# Mutating a nanobody against an Hpt domain protein

A phenylalanine juts from a helix of the target, an Hpt domain protein from Pirellula sp. SH-Sr6A, with acidic residues on one side and a largely nonpolar patch on the other. The nanobody (VHH) studied here is modelled against this surface. All structures and binding outcomes below are computed, and none is measured.

Target sequence: MLMNKKLHSPLAFDPDFTPVLIEFVSNLRLRDAAIREALRSKDLPSLRRIAHQLKGAFGAYGFPALTNLAADVERLIDSGEGLRDIAIASDRLLDAMSLVSAEPETL

Starting nanobody: EVQLVESGGGLVQPGGSLRLSCAASGGTLRNYVVGWFRQAPGKEREFVAAIASDDNFSAYADSVKGRFTISADNSKNTAYLQMNSLKPEDTAVYYCAKFNGSPYVDWGQGTLVTVSS

Predicted starting complex, target first:
């Protein structure tokens, strides 16, 4: 997979922020499960709420690439798009969320 | 220039409660994480709690889970730390920090919390 590389936050370069990012990644696991359940049950209001919260959090915790993916899910729900397109956007978000790392990038 | 001012510290008995405030000026809390850190004399600074100010995405250190609650009010440009069931081990200078995905972090000057019989 081209996207086997982890996604990193610039905050990870400061060791004071390692615990902050570890807790953020841990919370993402709960959101992953909640997104999957919302998709399974076709609960678009819950999915929209989760996507909205993630959109804000990704930007603030230093993962701007995921901000756009969360925004796409929210936008598709708001525009009344079909479940197929919402599920595709949600799967892209979930895939990216699985790559989030609390560790600093090694470049 | 952003300034963060902590307030609400003081002397409290074990089992007591305090509410800390972190008021921001010269910049907004929107699109930022506000975090609370603490440092006891002779010890390293340690993470306490953080919240993404635009939503309720919050995180806590294990040592304070269930006792402390972080919140943010963007209309007042202020974050809060409600500290319940305080213990002598919570004695420290509490600092707030404002940060985002950039490497720059704005720190407050700290407010002292003393938990003592």

Residues are numbered sequentially along each chain, without an antibody numbering scheme. Every mutation is in the binder, and each trial is compared with the parent, the best design so far.

1. Q: Binder F57, in CDR2, rests against target F24, N27, L28, R31 and A57, while G101, in CDR3, grazes target P10 and G59 through G62. What does F57W/G101Y do? A: It gives a poorer predicted binder, with no reliable placement on the target. Either larger side chain may crowd the interface, and neither is kept.

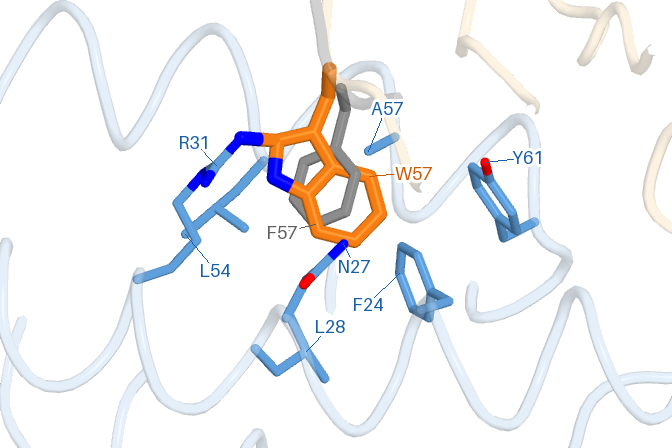
F57W near target F24, N27 and R31, with the old side chain gray, the new one orange and target residues blue. In every panel, a dashed line is a polar contact in that particular model; the text goes by what most predictions agree on, which may be fewer bonds.

2. Q: In CDR3, binder F99 lies against target L11, F17 and V20, and N100 brushes target A60. How does F99Y/N100I fare? A: Computed binding goes down, so the parent stays. The new contacts are uncertain. A tyrosine hydroxyl may suit this nonpolar patch poorly, though the isoleucine could also be responsible.

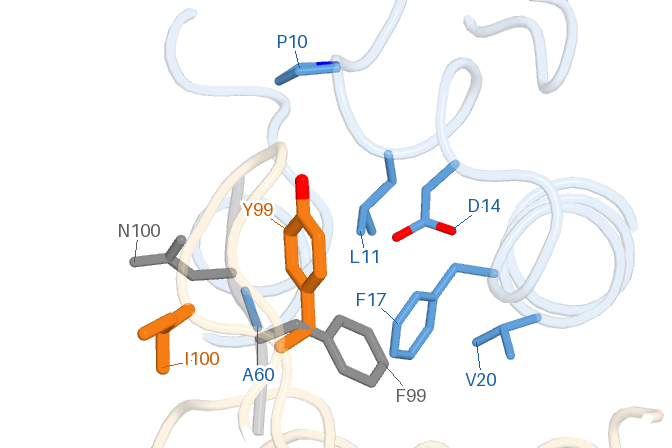
F99Y/N100I with target L11, F17, V20 and A60.

3. Q: Binder I51 only skims target Y61, F57 sits by target F24 and A57, and G101 borders the target's G59 to G62 stretch. What follows from I51L/F57P/G101S? A: The variant is less likely to bind, by the model, and is dropped. It finds no dependable pose. Proline removes the aromatic ring and constrains the backbone, a plausible cost that is not tested alone.

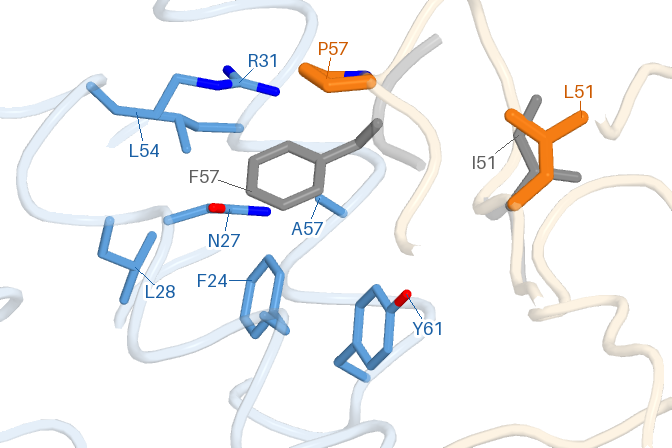
I51L/F57P with target F24, N27, A57 and Y61.

4. Q: Binder S58 makes a backbone hydrogen bond to target N27, and F99 covers target L11, F17 and V20. What is the effect of S58A/F99D? A: The pair is expected to hurt greatly and is discarded. No clear bound arrangement emerges. Since alanine can still make backbone hydrogen bonds, the likelier cause is a charge replacing a ring among nonpolar residues.

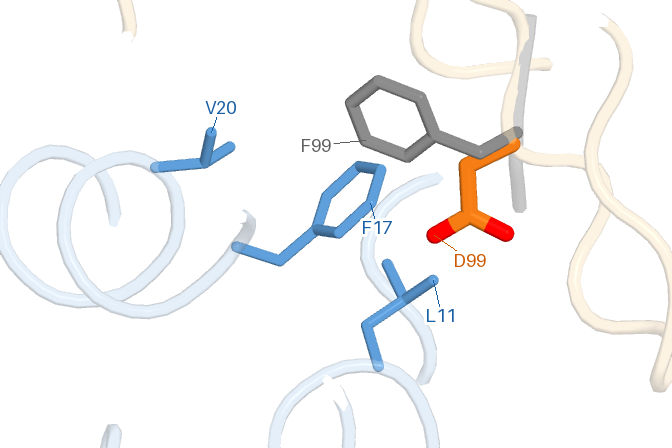
F99D, laid onto the parent's pose, with target L11, F17 and V20.

5. Q: Binder A50 lightly touches target V20 and Y61, D55 leans on target Q53, and G101 grazes the region around target A60. What does A50G/D55Y/G101W do? A: Computed binding falls sharply, and the parent stands. The model cannot place this variant with confidence. Tryptophan may not fit where glycine lies close to the target, but the other mutations could contribute.

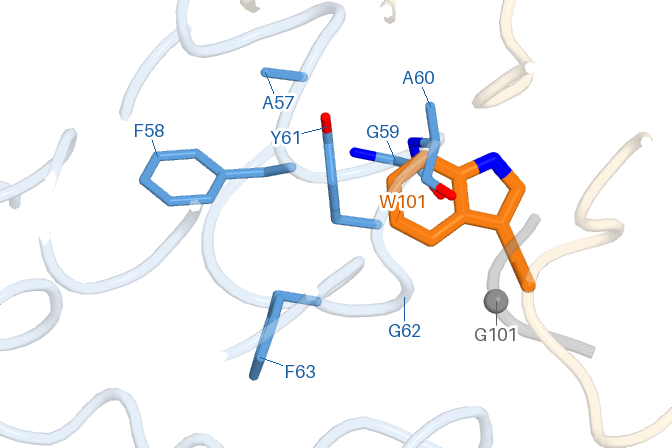
G101W, laid onto the parent's pose, with target A57 through F63.

6. Q: F57L/G101S alters the binder ring beside target F24 and the glycine near target A60. How does it compare? A: It is a poorer predicted binder and is set aside, its contacts unresolved. Leucine may lack the shape this site needs. However, every replacement of F57 comes with one of G101, so their effects cannot be separated.

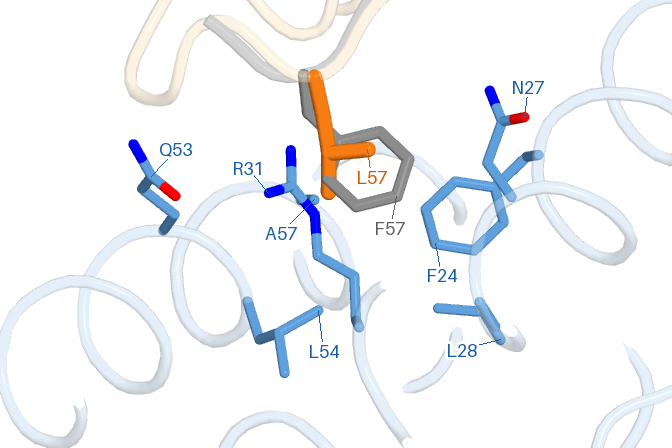
F57L with target F24, N27, L28 and R31.

7. Q: Binder N31 and N100 both brush target A60, and A52 contacts target A57. What comes of N31P/A52L/N100D? A: Computed binding is about unchanged, and the parent is retained. L52 still meets target A57, P31 grazes target A60, and D100 grazes target G59 and A60. The similar contacts fit the result, although opposing effects could also cancel.

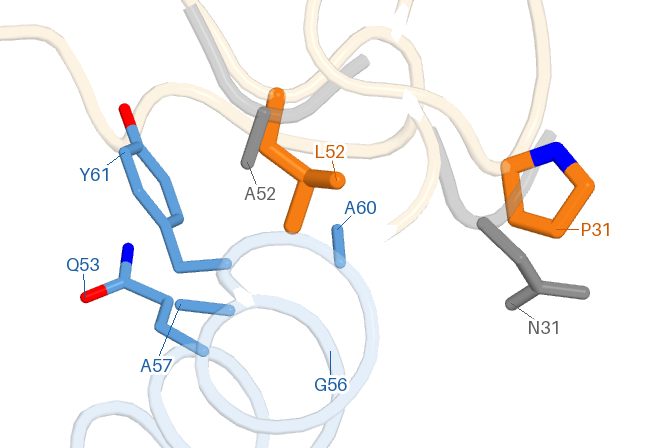
N31P/A52L with target G56, A57, A60 and Y61.

8. Q: Binder V33 nestles against target A60 and Y61, A50 skims target V20 and Y61, and F99 covers the patch around target F17. What does V33K/A50F/F99Y do? A: The modelled interface deteriorates badly, and the variant is rejected. No trustworthy pose remains. A charge, a bulky ring and a hydroxyl all enter a mostly nonpolar region, and any of them might disrupt it.

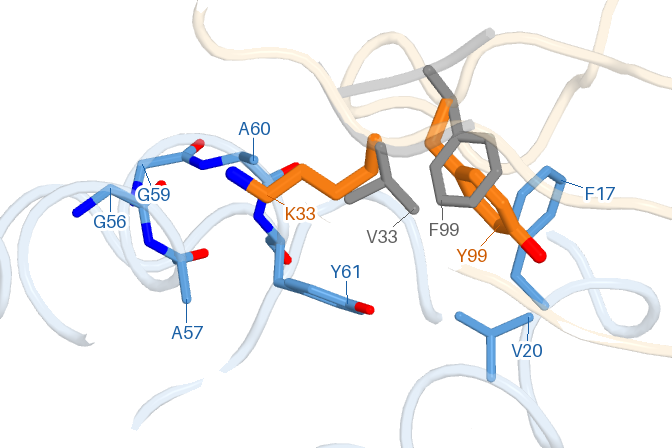
V33K/F99Y, laid onto the parent's pose, with target F17, V20, A60 and Y61.

9. Q: Binder L29, in CDR1, has no lasting contact with the target. Does L29I matter? A: Predicted binding stays about level, and the mutation is not adopted. I29 also makes no stable contact. Binder A52 loses its packing against target A57, apparently at little cost.

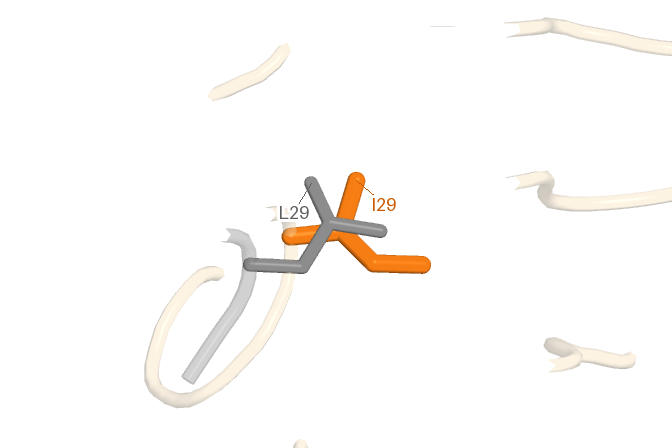
L29I, with no target residue near enough to draw.

10. Q: Binder A59 sits against target E23, and N100 brushes target A60. What is expected of A59R/N100S? A: It is expected to hurt, so the parent remains. The pose is too uncertain to show new contacts. Arginine might seem a natural partner for target E23, but binder K65 already pairs with that glutamate, and a long side chain may not fit. The serine's share is unknown.

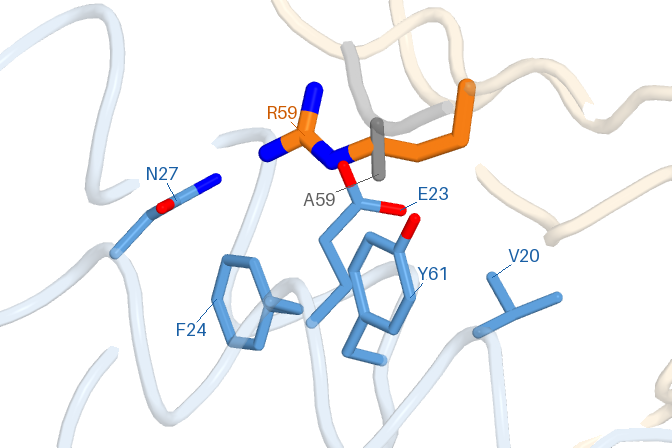
A59R with target V20, E23, F24 and N27.

11. Q: Binder A59 contacts target E23, and V105, in CDR3, contacts target F17. How does A59S/V105K fare? A: The modelled interface improves, and this becomes the parent. S59 stays against E23, while K105 forms salt bridges with target D14 and D16. Binder V33 gains target F17, A50 gains target V20, and N56 makes a backbone hydrogen bond to target R31. Binder F57 and S58 lose target N27, and F99 loses V20. Matching the acidic edge with a positive charge probably helps, though neither mutation is isolated.

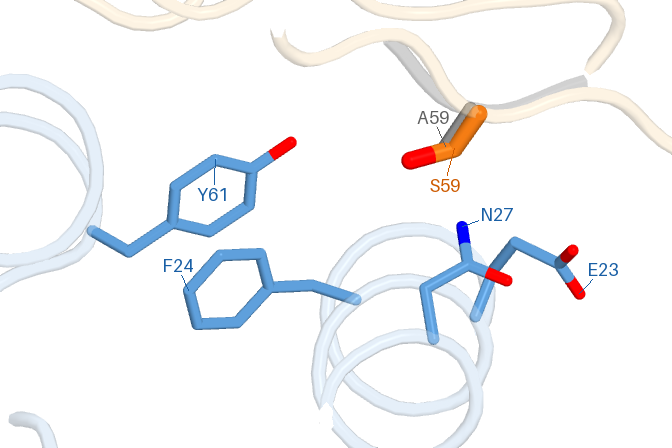
A59S with target E23, F24, N27 and Y61.

12. Q: In this parent, binder A52 rests on target Y61, and P103 just reaches target D14. What does A52L/P103G do? A: Computed binding goes up greatly, and both mutations are carried forward. L52 spans target A57, A60 and Y61, and G103 grazes target P10 and L11. Binder D55 gains a salt bridge with target R31, F57 trades R31 for target E23 and N27, and N56 loses R31 and target Q53. Leucine may fill nonpolar space while glycine relaxes CDR3. Because A52L brings no net gain in trial 7, any benefit may depend on the accompanying residues.

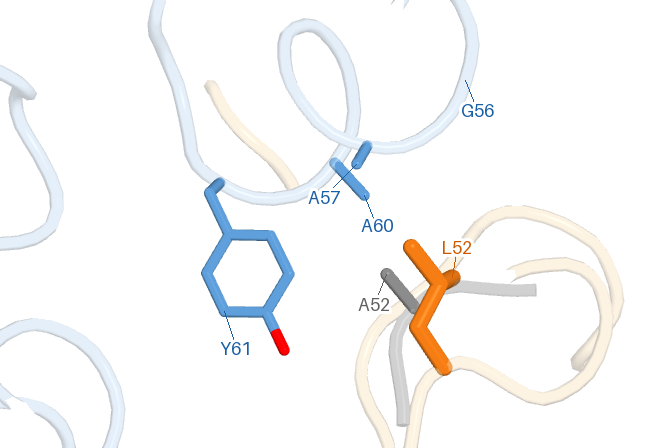
A52L with target G56, A57, A60 and Y61.

13. Q: Binder A50 now meets target V20, F99 meets target L11 and F17, and N100 skims target L11 and A60. What follows from A50G/F99Y/N100S? A: The result is a much poorer predicted binder and is not kept. Y99 retains its packing and adds a hydrogen bond to target D14, but G50 hardly reaches V20 and S100 has no stable contact. Among other shifts, binder V33 loses target A60. The new bond may not repay the loosened nonpolar packing.

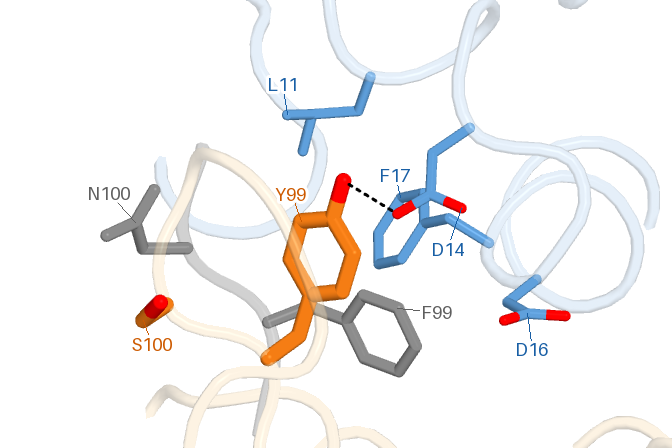
F99Y/N100S with target L11, D14, D16 and F17.

14. Q: Binder S59 lies against target E23, and F99 against target L11 and F17. What about S59A/F99W? A: By the model, this variant is far less likely to bind, and the parent stays. Its placement is unreliable. Alanine at 59 is compatible with the starting pose, so suspicion falls more on the bulk of tryptophan.

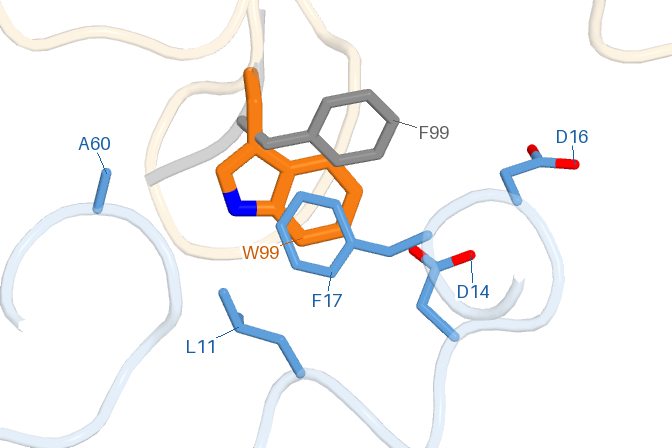
F99W with target L11, D14, F17 and A60.

15. Q: Binder A50 contacts target V20, and G103 brushes target P10 and L11. What does A50I/G103T do? A: The modelled interface deteriorates markedly, and both are dropped. I50 still meets V20, and T103 grazes target P10, L11 and D14. Binder L52, however, loses target A60 and Y61, and F57 loses target E23. The branched side chains may displace CDR2 or restrict CDR3.

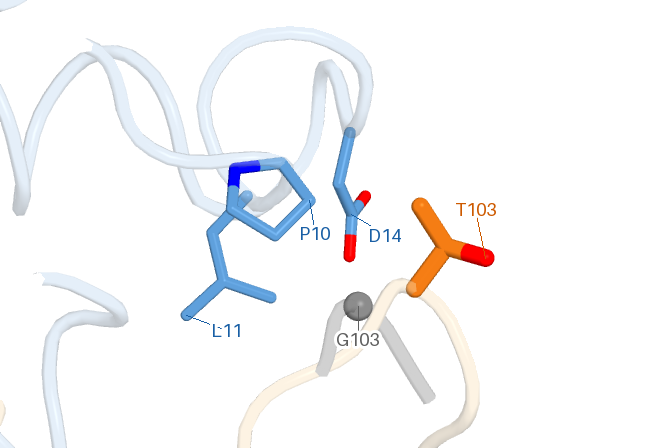
G103T with target P10, L11 and D14.

16. Q: Binder N31, in CDR1, makes only glancing contact with target A60. What is the effect of N31G? A: It yields a better predicted binder, which becomes the parent. G31 touches A60 just as lightly, so the contacts do not explain the gain. Greater backbone freedom in the loop is one possibility.

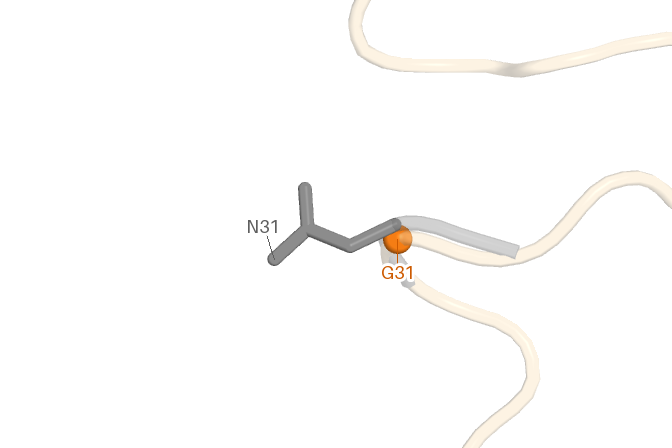
N31G, with no target residue close enough to show.

17. Q: Binder N100 skims target L11 and A60. How does N100D fare alone? A: Computed binding goes down, and the parent is unchanged. D100 makes the same light contacts, which leaves the loss unexplained. An added negative charge may be unfavorable near a site that carries target D14 and D16.

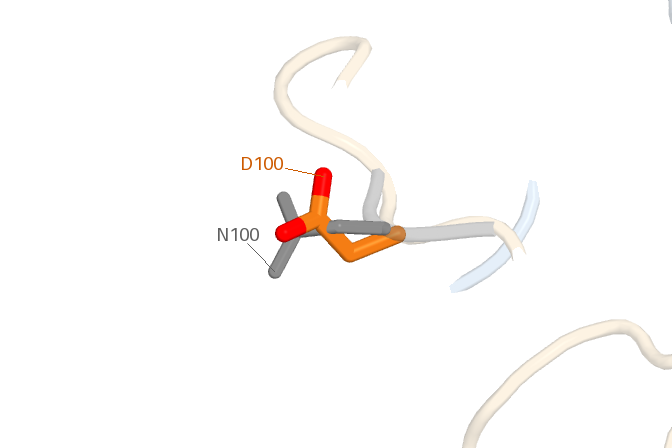
N100D, with no target residue within drawing range.

18. Q: Binder D55 forms a salt bridge with target R31, N100 skims target L11 and A60, and S102 brushes target P10. What does D55G/N100D/S102R do? A: The combination is expected to help and is kept. G55 has no stable contact, D100 grazes L11, and R102 grazes P10. Binder N56 regains its backbone hydrogen bond to R31, and F57 gains target R31 and Q53 while losing E23. Glycine may let CDR2 settle differently, and arginine may offset the charge of D100. Since N100D alone is predicted to hurt, the gain probably involves one or both of its companions.

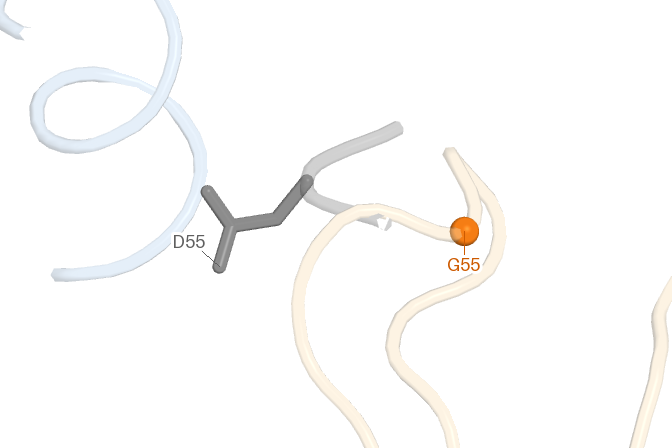
D55G, with the old binder laid onto the new pose and no target residue near enough to draw.

The best design is that of trial 18, which carries N31G/A52L/D55G/A59S/N100D/S102R/P103G/V105K. It is a far better predicted binder than the start, and its interface is modelled with confidence.

Final nanobody: EVQLVESGGGLVQPGGSLRLSCAASGGTLRGYVVGWFRQAPGKEREFVAAILSDGNFSSYADSVKGRFTISADNSKNTAYLQMNSLKPEDTAVYYCAKFDGRGYKDWGQGTLVTVSS

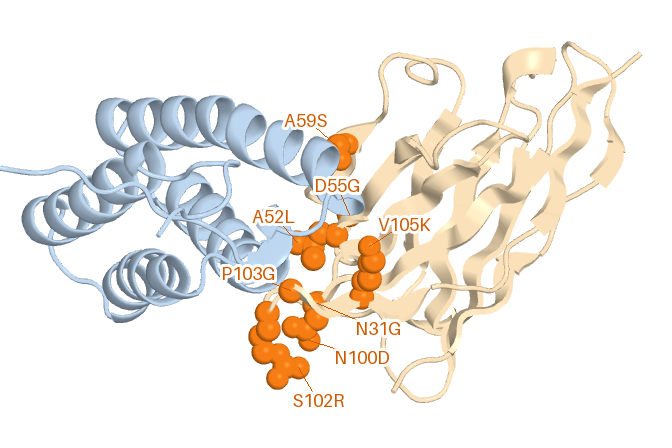
The final complex, with the target pale blue, the binder pale orange and side chains that differ from the start as orange spheres.

What does this target want from a binder? The predictions favor a closely fitted nonpolar center. Binder F99 covers target L11 and F17, and F57 lies among target F24, N27, R31, Q53, L54, A57 and Y61. Binder V33 and L52 supply aliphatic packing around target Y61, while F47 and a small A50 meet target V20.

Around that center, the predictions favor positive side chains facing the target's acids: binder K105 with D14 and D16, R45 with D16, and K65 with E23. A small residue at binder 59 fits beside E23, and binder N56 hydrogen-bonds to target R31 and Q53. Glycine at binder 31 is the only predicted gain shown by a single mutation, whereas the glycines at 55 and 103 arrive in favorable combinations.

The predictions argue against replacing binder F57, F99, A50 or G101, and against long cationic side chains at 33 or 59, although all of that evidence comes from combined mutations. They also disfavor aspartate at 100 when it is introduced alone.